# Side-chain swaps in an antibody Fv modeled against ribosomal protein bS18

The target was the bacterial small ribosomal subunit protein bS18.

Target sequence: MKRIISKKSNRIFKPKPCFFHVEKIKYIDYKDVELVSKYINNHGKILSSKITGNCAKHQRLISNVIKRARIMALIPFISERIRK

Starting Fv, numbered sequentially along each chain: VH: EVQLLESGGGLVQPGGSLRLSCAASGFTSGYDLESWVRQAPGKGLEWVSSILLSGGATYYADSVKGRFTISRDNSKNTLYLQMNSLRAEDTAVYYCARTNLFVYVPDPSSYVWGQGTTVTVSS VL: QAVLTQPASLSASPGASASLTCTLRSGINVGLRSIYWYQQKPGSPPQYLLRYLSEARKQQGSGVPSRFSGSKDASANAGILLISGLQSEDEADYYCMILKNNILVFGGGTKLTVL

Modelled complex:
């Protein structure tokens, strides 16, 4: 009758899903600059997962997308104060 | 503040050509997107073409591909739209607009519209 | 089918609030897109009102009163322009826009009547 595995125990251990999980978003086009810019600060640096709320998987996806956009010269490589 | 001023509109016969200009004052950023947006009489806003100042990538609405060419003279801070093979449905007020693709890029060079220049294509 | 859908018209009384919606097509997530709002009065070019991505990432247009504000309704996949304390000069056409794949995509516009 027990309860090899408790449903409540599993729910307690699960971290809050990131936005990408909740919305079932599988990819972001690196060429869509305005969308990609959501995840960088005003100096062109990638925002930390603490700020974005992304899980590790989707934070890596975003980081790779941004790095690709930088290589294609669609967004800046470096953080410069002159952007203000 | 950035200001945009269009010119070059007029009356032209179908099949004709016209070149629009948009003179800009103020700063530019390589991540500014400069666009032509048109509005037919009594209709809504329709995107026509854009050029990204960094690298010069160009974009066209399907309705104008092959007929219109967007370009920019950076030394004059001026945007152009060469319109060939004009049709009656190209009749509209043409606005130039500047947008920045980065949500964090500070104004003032972003999100500005010109006053418009009128193109009428009729026989 | 349309990328952005706006109601064709909306009426509200002076002093009241108007809530203008801009619904994105299925497949485009409102949470990922900045929603741009423009006001256009007859005979004039569109004027930039504001941009809303999130409360932390929004921008008011130059000279635009704070009674104009943006928000989103995630459950409806929609951007919202709220105009509080309506004045007669707020009577205008209102367009939403997004940047998608580096092009401008406009809604069909909402004619706001203040009466």
């Amino acid at each position: 009758m027990k309860r090899i595995i408790s449903k409540k125990s599993n729910r307690i251990f699960k971290p809050k899903p990131c936005f990408f999980h909740v919305e079932k978003i599988k990819y972001i086009d690196y060429k869509d600059v305005e969308l990609v810019s959501k995840y960088i600060n005003n100096h062109g640096k990638i925002l930390s997962s603490k700020i974005t709320g992304n899980c590790a998987k989707h934070q890596r996806l975003i980081s790779n997308v941004i790095k690709r956009a930088r290589i294609m010269a669609l967004i800046p490589f470096i953080s410069e104060r002159i952007r203000k | 503040e950035v200001q945009l001023l269009e010119s070059g509109g007029g009356l032209v016969q179908p099949g004709g050509s016209l070149r629009l200009s948009c003179a800009a004052s103020g700063f530019t950023s390589g991540y500014d997107l400069e666009s032509w947006v048109r509005q037919a009489p009594g209709k809504g806003l329709e995107w026509v073409s854009s050029i990204l100042l960094s690298g010069g990538a160009t974009y066209y609405a399907d309705s104008v591909k092959g007929r219109f060419t967007i370009s920019r003279d950076n030394s004059k801070n001026t945007l152009y739209l060469q319109m060939n093979s004009l049709r009656a449905e190209d009749t509209a007020v043409y606005y130039c607009a500047r947008t920045n693709l980065f949500v964090y890029v500070p104004d003032p060079s972003s999100y500005v519209w010109g006053q418009g220049t009128t193109v009428t294509v009729s026989s | 089918q349309a990328v952005l859908t706006q109601p064709a018209s909306l009426s509200a009384s002076p002093g009241a609030s108007a809530s203008l919606t801009c619904t994105l097509r299925s497949g485009i997530n409102v949470g990922l897109r900045s929603i741009y709002w423009y006001q256009q009065k007859p005979g004039s070019p569109p004027q930039y009102l504001l941009r809303y991505l999130s409360e932390a990432r929004k921008q008011q247009g130059s000279g635009v009163p704070s009674r104009f504000s943006g928000s989103k309704d995630a459950s409806a996949n929609a951007g919202i322009l709220l105009i509080s304390g309506l004045q007669s000069e707020d009577e205008a056409d209102y367009y939403c826009m997004i940047l998608k794949n580096n092009i401008l995509v406009f809604g069909g516009g909402t004619k706001l009547t203040v009466l």

Binding was never measured; all structures and outcomes described here are computational predictions.

## 1. VH F102T

With VH F102T applied, predicted binding to the target was reduced. In CDR-H3, the phenylalanine had rested against target S37 and I40, whereas the threonine variant could not be placed reliably. Threonine is smaller and more polar, and probably supplied too little hydrophobic surface. The starting design remained the running best.

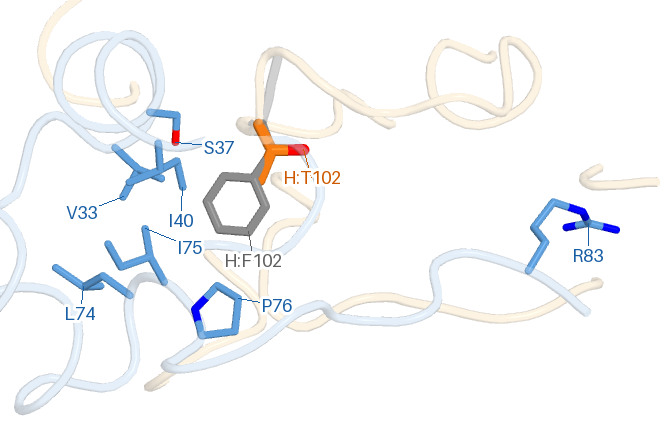
VH F102T, with the old side chain in gray, the new one in orange, and target residues including S37, I40, I75 and P76 in blue. These views use one predicted model apiece and draw its polar contacts as dashes; the text follows the consensus of the predictions, so the two can differ.

## 2. VL R33T

The swap VL R33T brought a steep decline in predicted binding. This CDR-L1 arginine had formed a salt bridge with target D32, a pairing that short, neutral threonine cannot reproduce. That loss is the likely cause, although the variant gave no dependable structure to inspect. The arginine was kept.

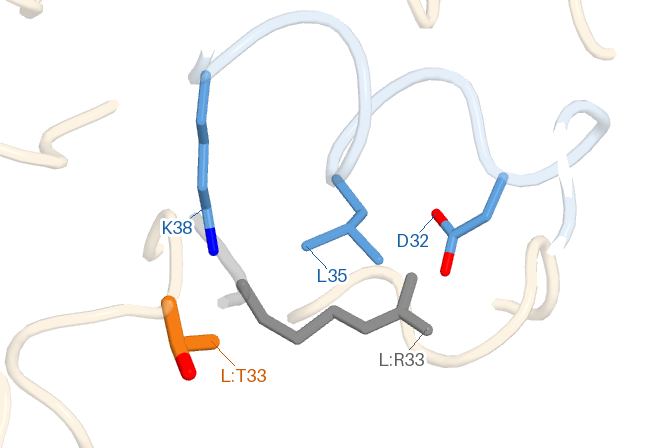
VL R33T beside target D32, L35 and K38.

## 3. VL N101S

The VL N101S variant was predicted to engage the target about as strongly as the running best did. A backbone hydrogen bond between this CDR-L3 position and target D32 gave way to a glancing contact, while VH Y104 gained a hydrogen bond to the backbone of target I40. The two changes may have offset each other. The swap was not carried forward.

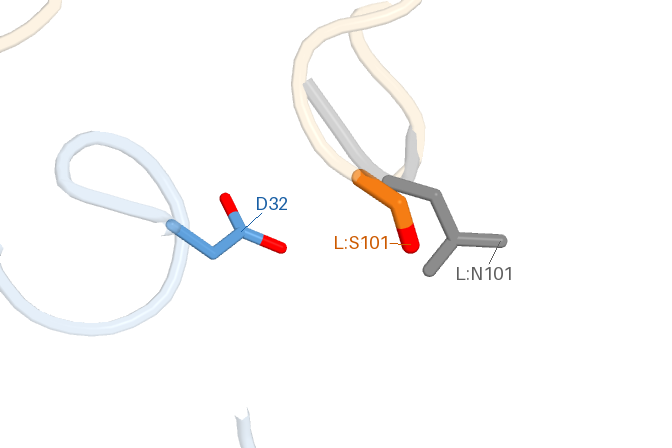
VL N101S near target D32, with the old binder laid onto the new pose.

## 4. VL L99D

When VL L99D was modeled, the complex was severely destabilized. The CDR-L3 leucine had lain against target E34, and no trustworthy arrangement emerged with aspartate. The swap would replace a nonpolar contact with a negative charge next to an acidic residue, so repulsion is a plausible explanation. The leucine stayed.

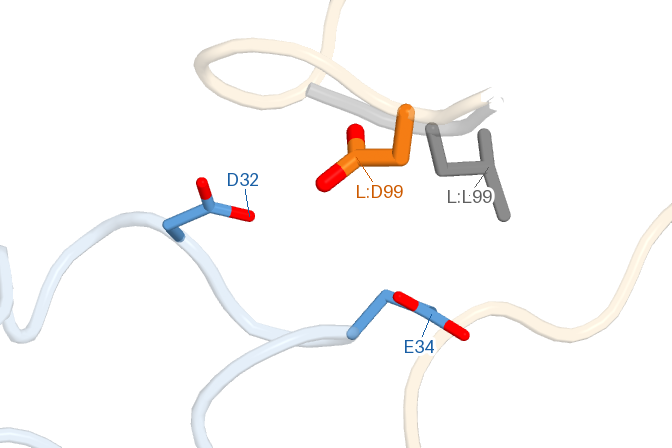
VL L99D near target D32 and E34, with the variant laid onto the earlier design's pose.

## 5. VH L101F + VL N102F

In the VH L101F + VL N102F variant, the binder's predicted hold on the target was weaker. Both original residues had touched target V33. VH L101 had also made a backbone hydrogen bond to target S37, and VL N102 had hydrogen-bonded to the backbone of target K31 and V33.

The new binding geometry was uncertain. Two phenyl rings may have crowded this site, and phenylalanine lacks asparagine's hydrogen-bonding amide, but the effects of the two swaps could not be separated. Neither was kept.

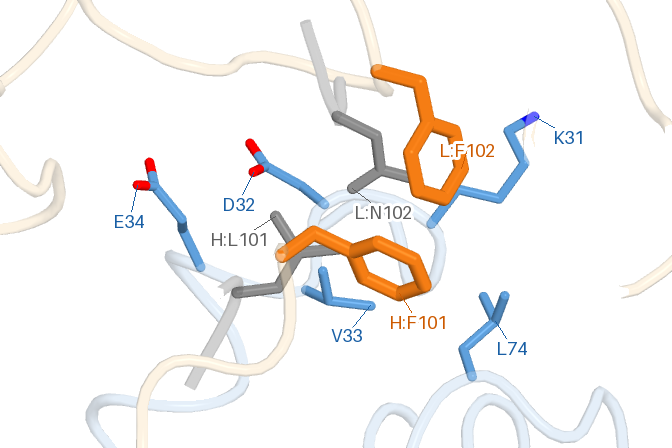
VH L101F + VL N102F with target K31, D32, V33, E34 and L74.

## 6. VH Y104W + VL K100H

With VH Y104W + VL K100H applied, binding was predicted to be greatly reduced. VH Y104 in CDR-H3 had leaned on target N41 and N42, while VL K100 in CDR-L3 had only grazed target D32. The variant had no well-defined placement. A poor fit of the larger indole or the loss of a positive charge near an aspartate could each have contributed, and both swaps were discarded.

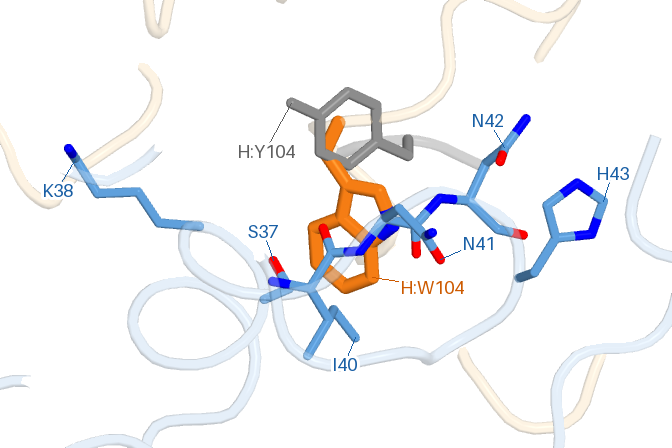
VH Y104W near target I40, N41, N42 and H43, with the variant laid onto the earlier design's pose.

## 7. VL S34Y

The swap VL S34Y produced essentially no change in predicted binding. The CDR-L1 serine had hydrogen-bonded to target E34, and tyrosine instead lay against the same glutamate. Added surface contact apparently made up for the lost bond, suggesting some tolerance at this position. The running best retained serine.

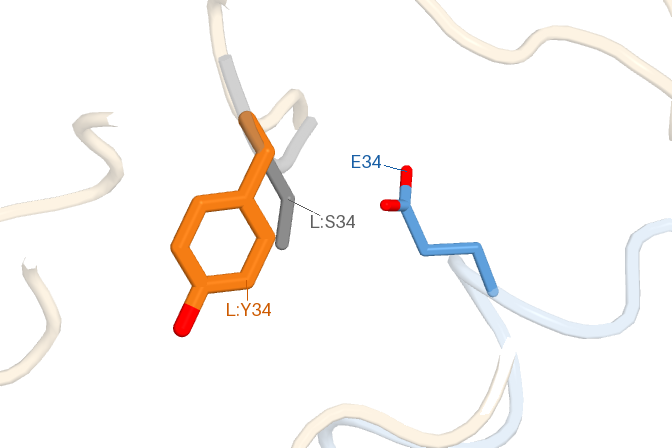
VL S34Y next to target E34.

## 8. VH L101S

The VH L101S variant was predicted to engage the target far less strongly than the running best did. Leucine had provided a contact with target V33 and a backbone hydrogen bond to target S37; serine's contacts could not be established. Since either residue can form backbone bonds, the loss more likely reflected the missing hydrophobic side chain. The swap was dropped.

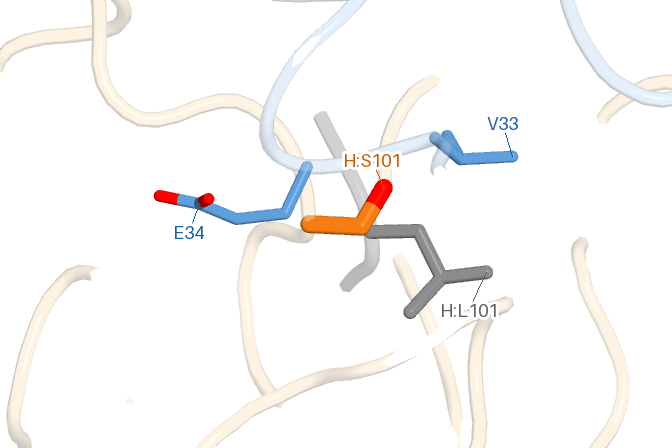
VH L101S beside target V33 and E34.

## 9. VL R33K

When VL R33K was modeled, the complex was strongly destabilized, and its geometry became unreliable. Lysine preserved the positive charge, so charge alone seemed insufficient to replace the salt bridge to target D32. Arginine reaches farther, and its flat guanidinium group can donate paired hydrogen bonds to a carboxylate, which may explain the difference. Arginine was again retained.

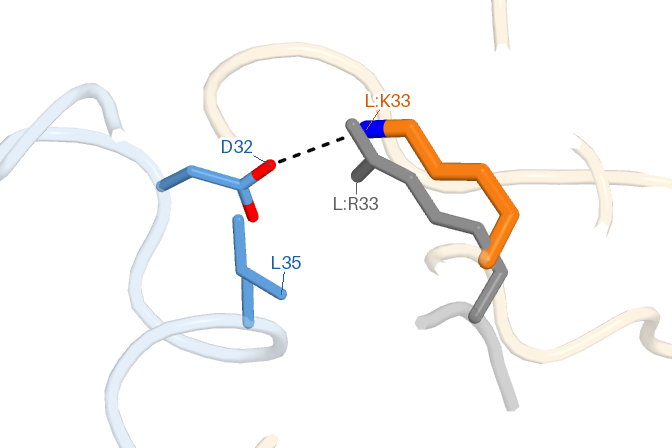
VL R33K with target D32 and L35.

## 10. VL L32D

In the VL L32D variant, the binder's computed hold on the target was much weaker. This CDR-L1 leucine had nestled among target F19, I25, L35 and K38, a largely hydrophobic patch. No convincing placement was found with aspartate, probably because burying a carboxylate there would strip away its water with little compensation. The swap was rejected.

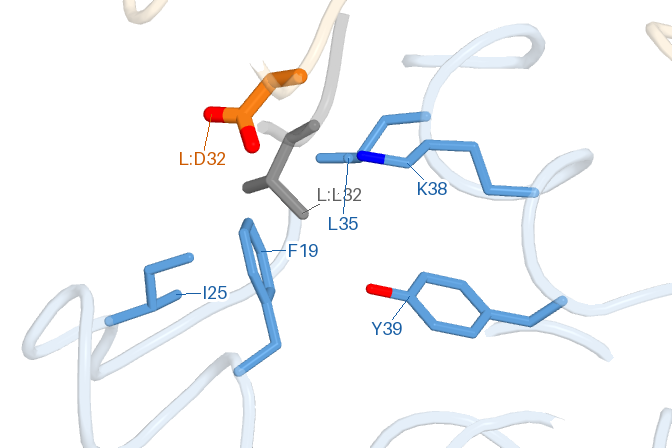
VL L32D among target F19, I25, L35, K38 and Y39.

## 11. VH L101K

With VH L101K applied, expected binding fell sharply. The leucine's contacts with target V33 and S37 had no reliable counterpart in the variant. Lysine has a long aliphatic stem, but its charged tip is poorly suited to a valine surface. Together with the serine result, this pointed to a need for a nonpolar side chain, and leucine was kept.

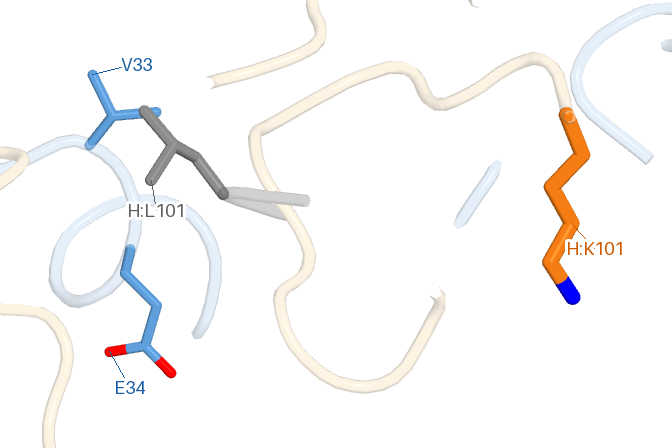
VH L101K near target V33 and E34, with the variant laid onto the earlier design's pose.

## 12. VL Y36L

The swap VL Y36L led to a decline in predicted binding. The CDR-L1 tyrosine had made only marginal contact with target E34, and the leucine variant could not be positioned with certainty. So slight a contact does not explain the result. The starting design was still the running best.

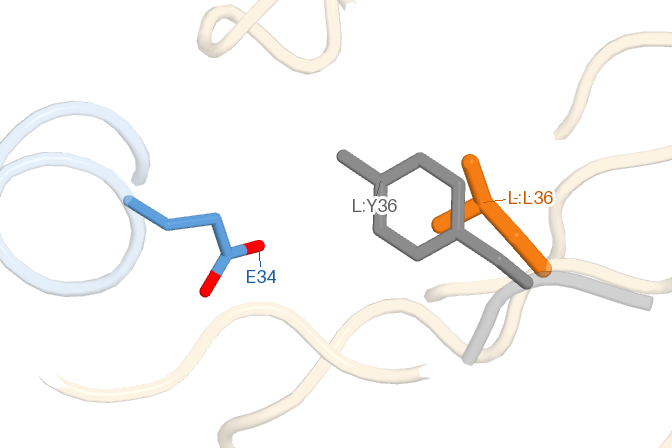
VL Y36L alongside target E34.

## 13. VH G55T + VL N29H

The VH G55T + VL N29H variant was predicted to engage the target more strongly than the running best did. In CDR-H2, glycine had made no consistent contact, whereas threonine brushed target M72, A73 and L74. In CDR-L1, histidine preserved asparagine's packing and hydrogen bond with target E23 and also reached target F19.

Elsewhere, VL G31 gained a backbone hydrogen bond to target K38, and VL R57 gained hydrogen bonds to the backbone of target S37 and I40. A polar aromatic ring plausibly suits a site shared by glutamate and phenylalanine, but neither swap was tested alone. Both entered the new running best.

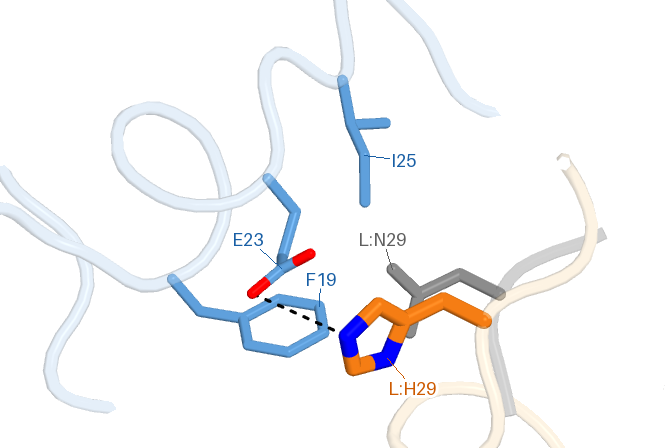
VL N29H with target F19, E23 and I25.

## 14. VL R33N

When VL R33N was modeled on the new running best, the complex was greatly destabilized. The arginine had still bridged to target D32, and the asparagine variant yielded no credible arrangement. Asparagine can donate hydrogen bonds but lacks both reach and charge. As with threonine and lysine, the result suggested a specific need for arginine, which was retained.

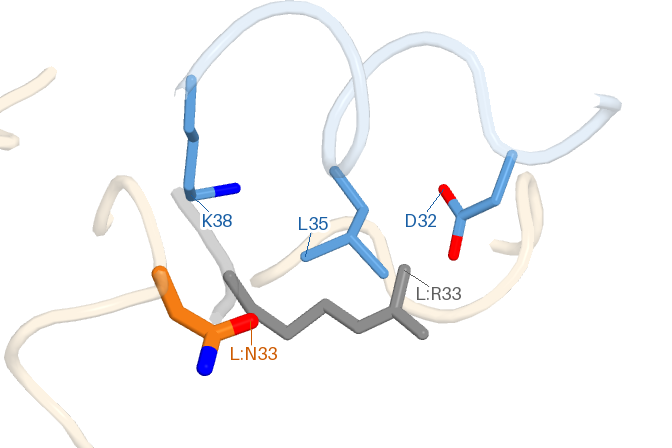
VL R33N near target D32, L35 and K38.

## 15. VL L53H

In the VL L53H variant, the predicted hold on the target was weaker. The CDR-L2 leucine had rested on target K38, while histidine found no stable contact. VL L32 also lost its contact with that lysine, and VL R57 lost its bond to the backbone of target S37, although VH F102 gained contact with target I40. Leucine probably matched the lysine's aliphatic stem better, and it stayed.

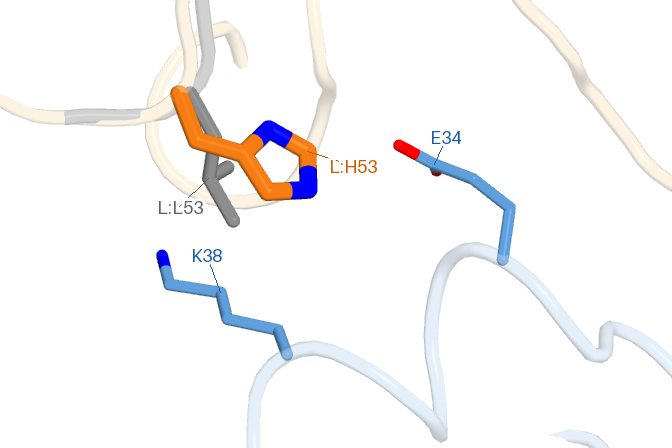
VL L53H beside target E34 and K38.

## 16. VH F102L

With VH F102L applied, predicted binding was enhanced. In the running best, phenylalanine had contacted target V33, S37, I75 and P76, and leucine kept only the last two. However, VH Y104 now settled against target S37, and VL Y36 against target E34.

Unlike threonine, leucine trims the side chain while remaining strongly hydrophobic, which may have let other residues sit closer. This variant became the running best.

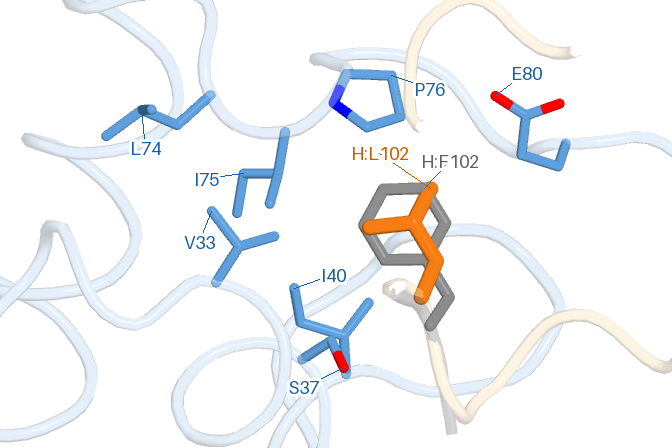
VH F102L among target residues including V33, S37, I75 and P76.

## 17. VH G30K

The swap VH G30K gave an improvement in predicted binding. The CDR-H1 glycine had no lasting contact with the target, whereas lysine formed a salt bridge with target E80. Neighboring VH Y31 gained both a hydrogen bond and packing with that glutamate, and VH V105 reached target I82.

VL G31 lost its backbone bond to target K38, but the broader grip on the target's C-terminal loop apparently outweighed this. The swap was carried forward.

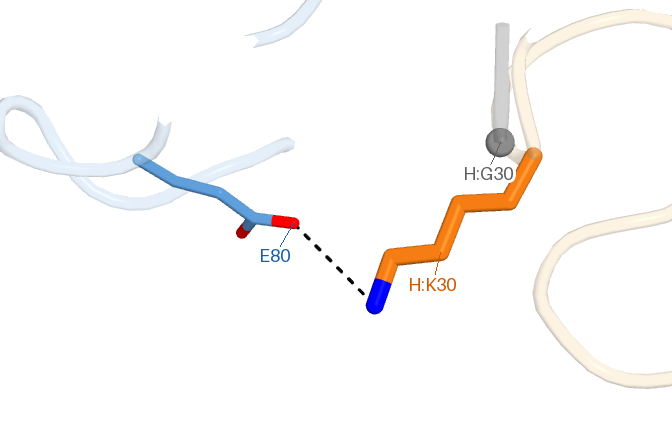
VH G30K next to target E80.

## 18. VL R57D

The VL R57D variant was predicted to engage the target far less strongly than the running best did. The CDR-L2 arginine had hydrogen-bonded to the backbone of target K38 and I40, while aspartate made no persistent contact. Packing of VH Y31 with target E80 and of VH V105 with target I82 also disappeared, although VH Y104 gained contact with target N42. A short carboxylate cannot donate hydrogen bonds to backbone carbonyls, which likely explains the local loss. The swap was rejected.

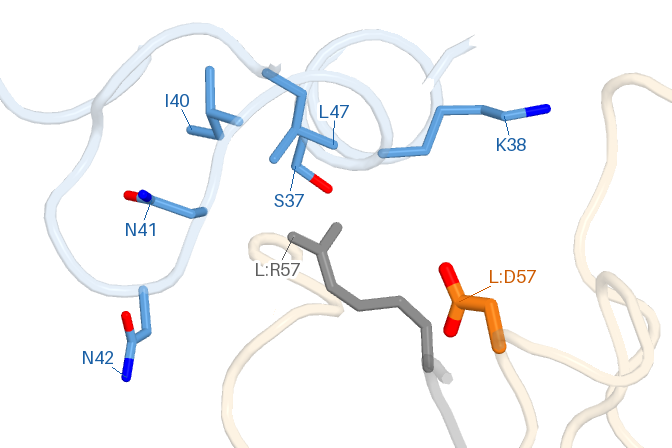
VL R57D near target residues including S37, K38, I40 and N42.

## The resulting design and the target's preferences

The best design overall carried VH G30K + VH G55T + VH F102L + VL N29H. It was predicted to bind far better than the starting Fv, and its interface was modeled with confidence.

Final sequence: VH: EVQLLESGGGLVQPGGSLRLSCAASGFTSKYDLESWVRQAPGKGLEWVSSILLSTGATYYADSVKGRFTISRDNSKNTLYLQMNSLRAEDTAVYYCARTNLLVYVPDPSSYVWGQGTTVTVSS VL: QAVLTQPASLSASPGASASLTCTLRSGIHVGLRSIYWYQQKPGSPPQYLLRYLSEARKQQGSGVPSRFSGSKDASANAGILLISGLQSEDEADYYCMILKNNILVFGGGTKLTVL

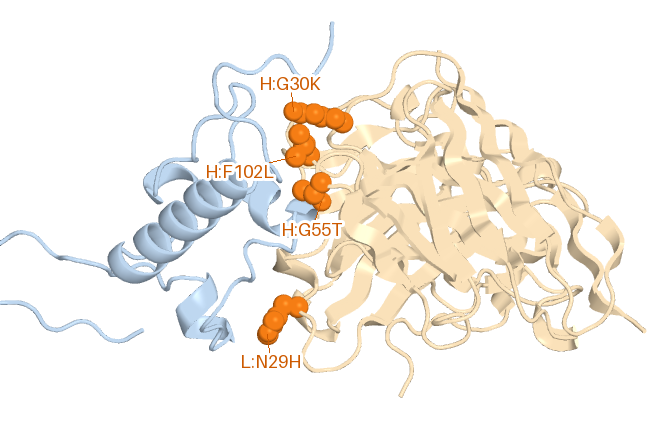
The whole final complex, with the target in pale blue, the binder in pale orange, and side chains that differ from the start as orange spheres.

The predictions favor well-placed basic side chains: arginine at VL 33 for target D32, arginine at VL 57 for the backbone of target K38 and I40, and lysine at VH 30, supported by VH Y31, for target E80.

They also favor leucine at the main packing positions. VL L32 met target F19, L35 and K38, VL L53 met the same lysine, and VL L99 met target E34. In CDR-H3, VH L101 covered target V33, and leucine at VH 102, against target P76, was preferred to both phenylalanine and threonine. VL H29, beside target F19 and E23, and VH T55, against target L74, were supported only as a pair. VL Y36, which ultimately hydrogen-bonded to target E34, appears worth keeping, while VL 34 accepted serine or tyrosine.

The predictions disfavor aspartate at VL 32, 57 or 99, small polar residues at VH 101 or 102, lysine at VH 101 and histidine at VL 53. They also disfavor every tested replacement of VL R33, even one that preserved its charge.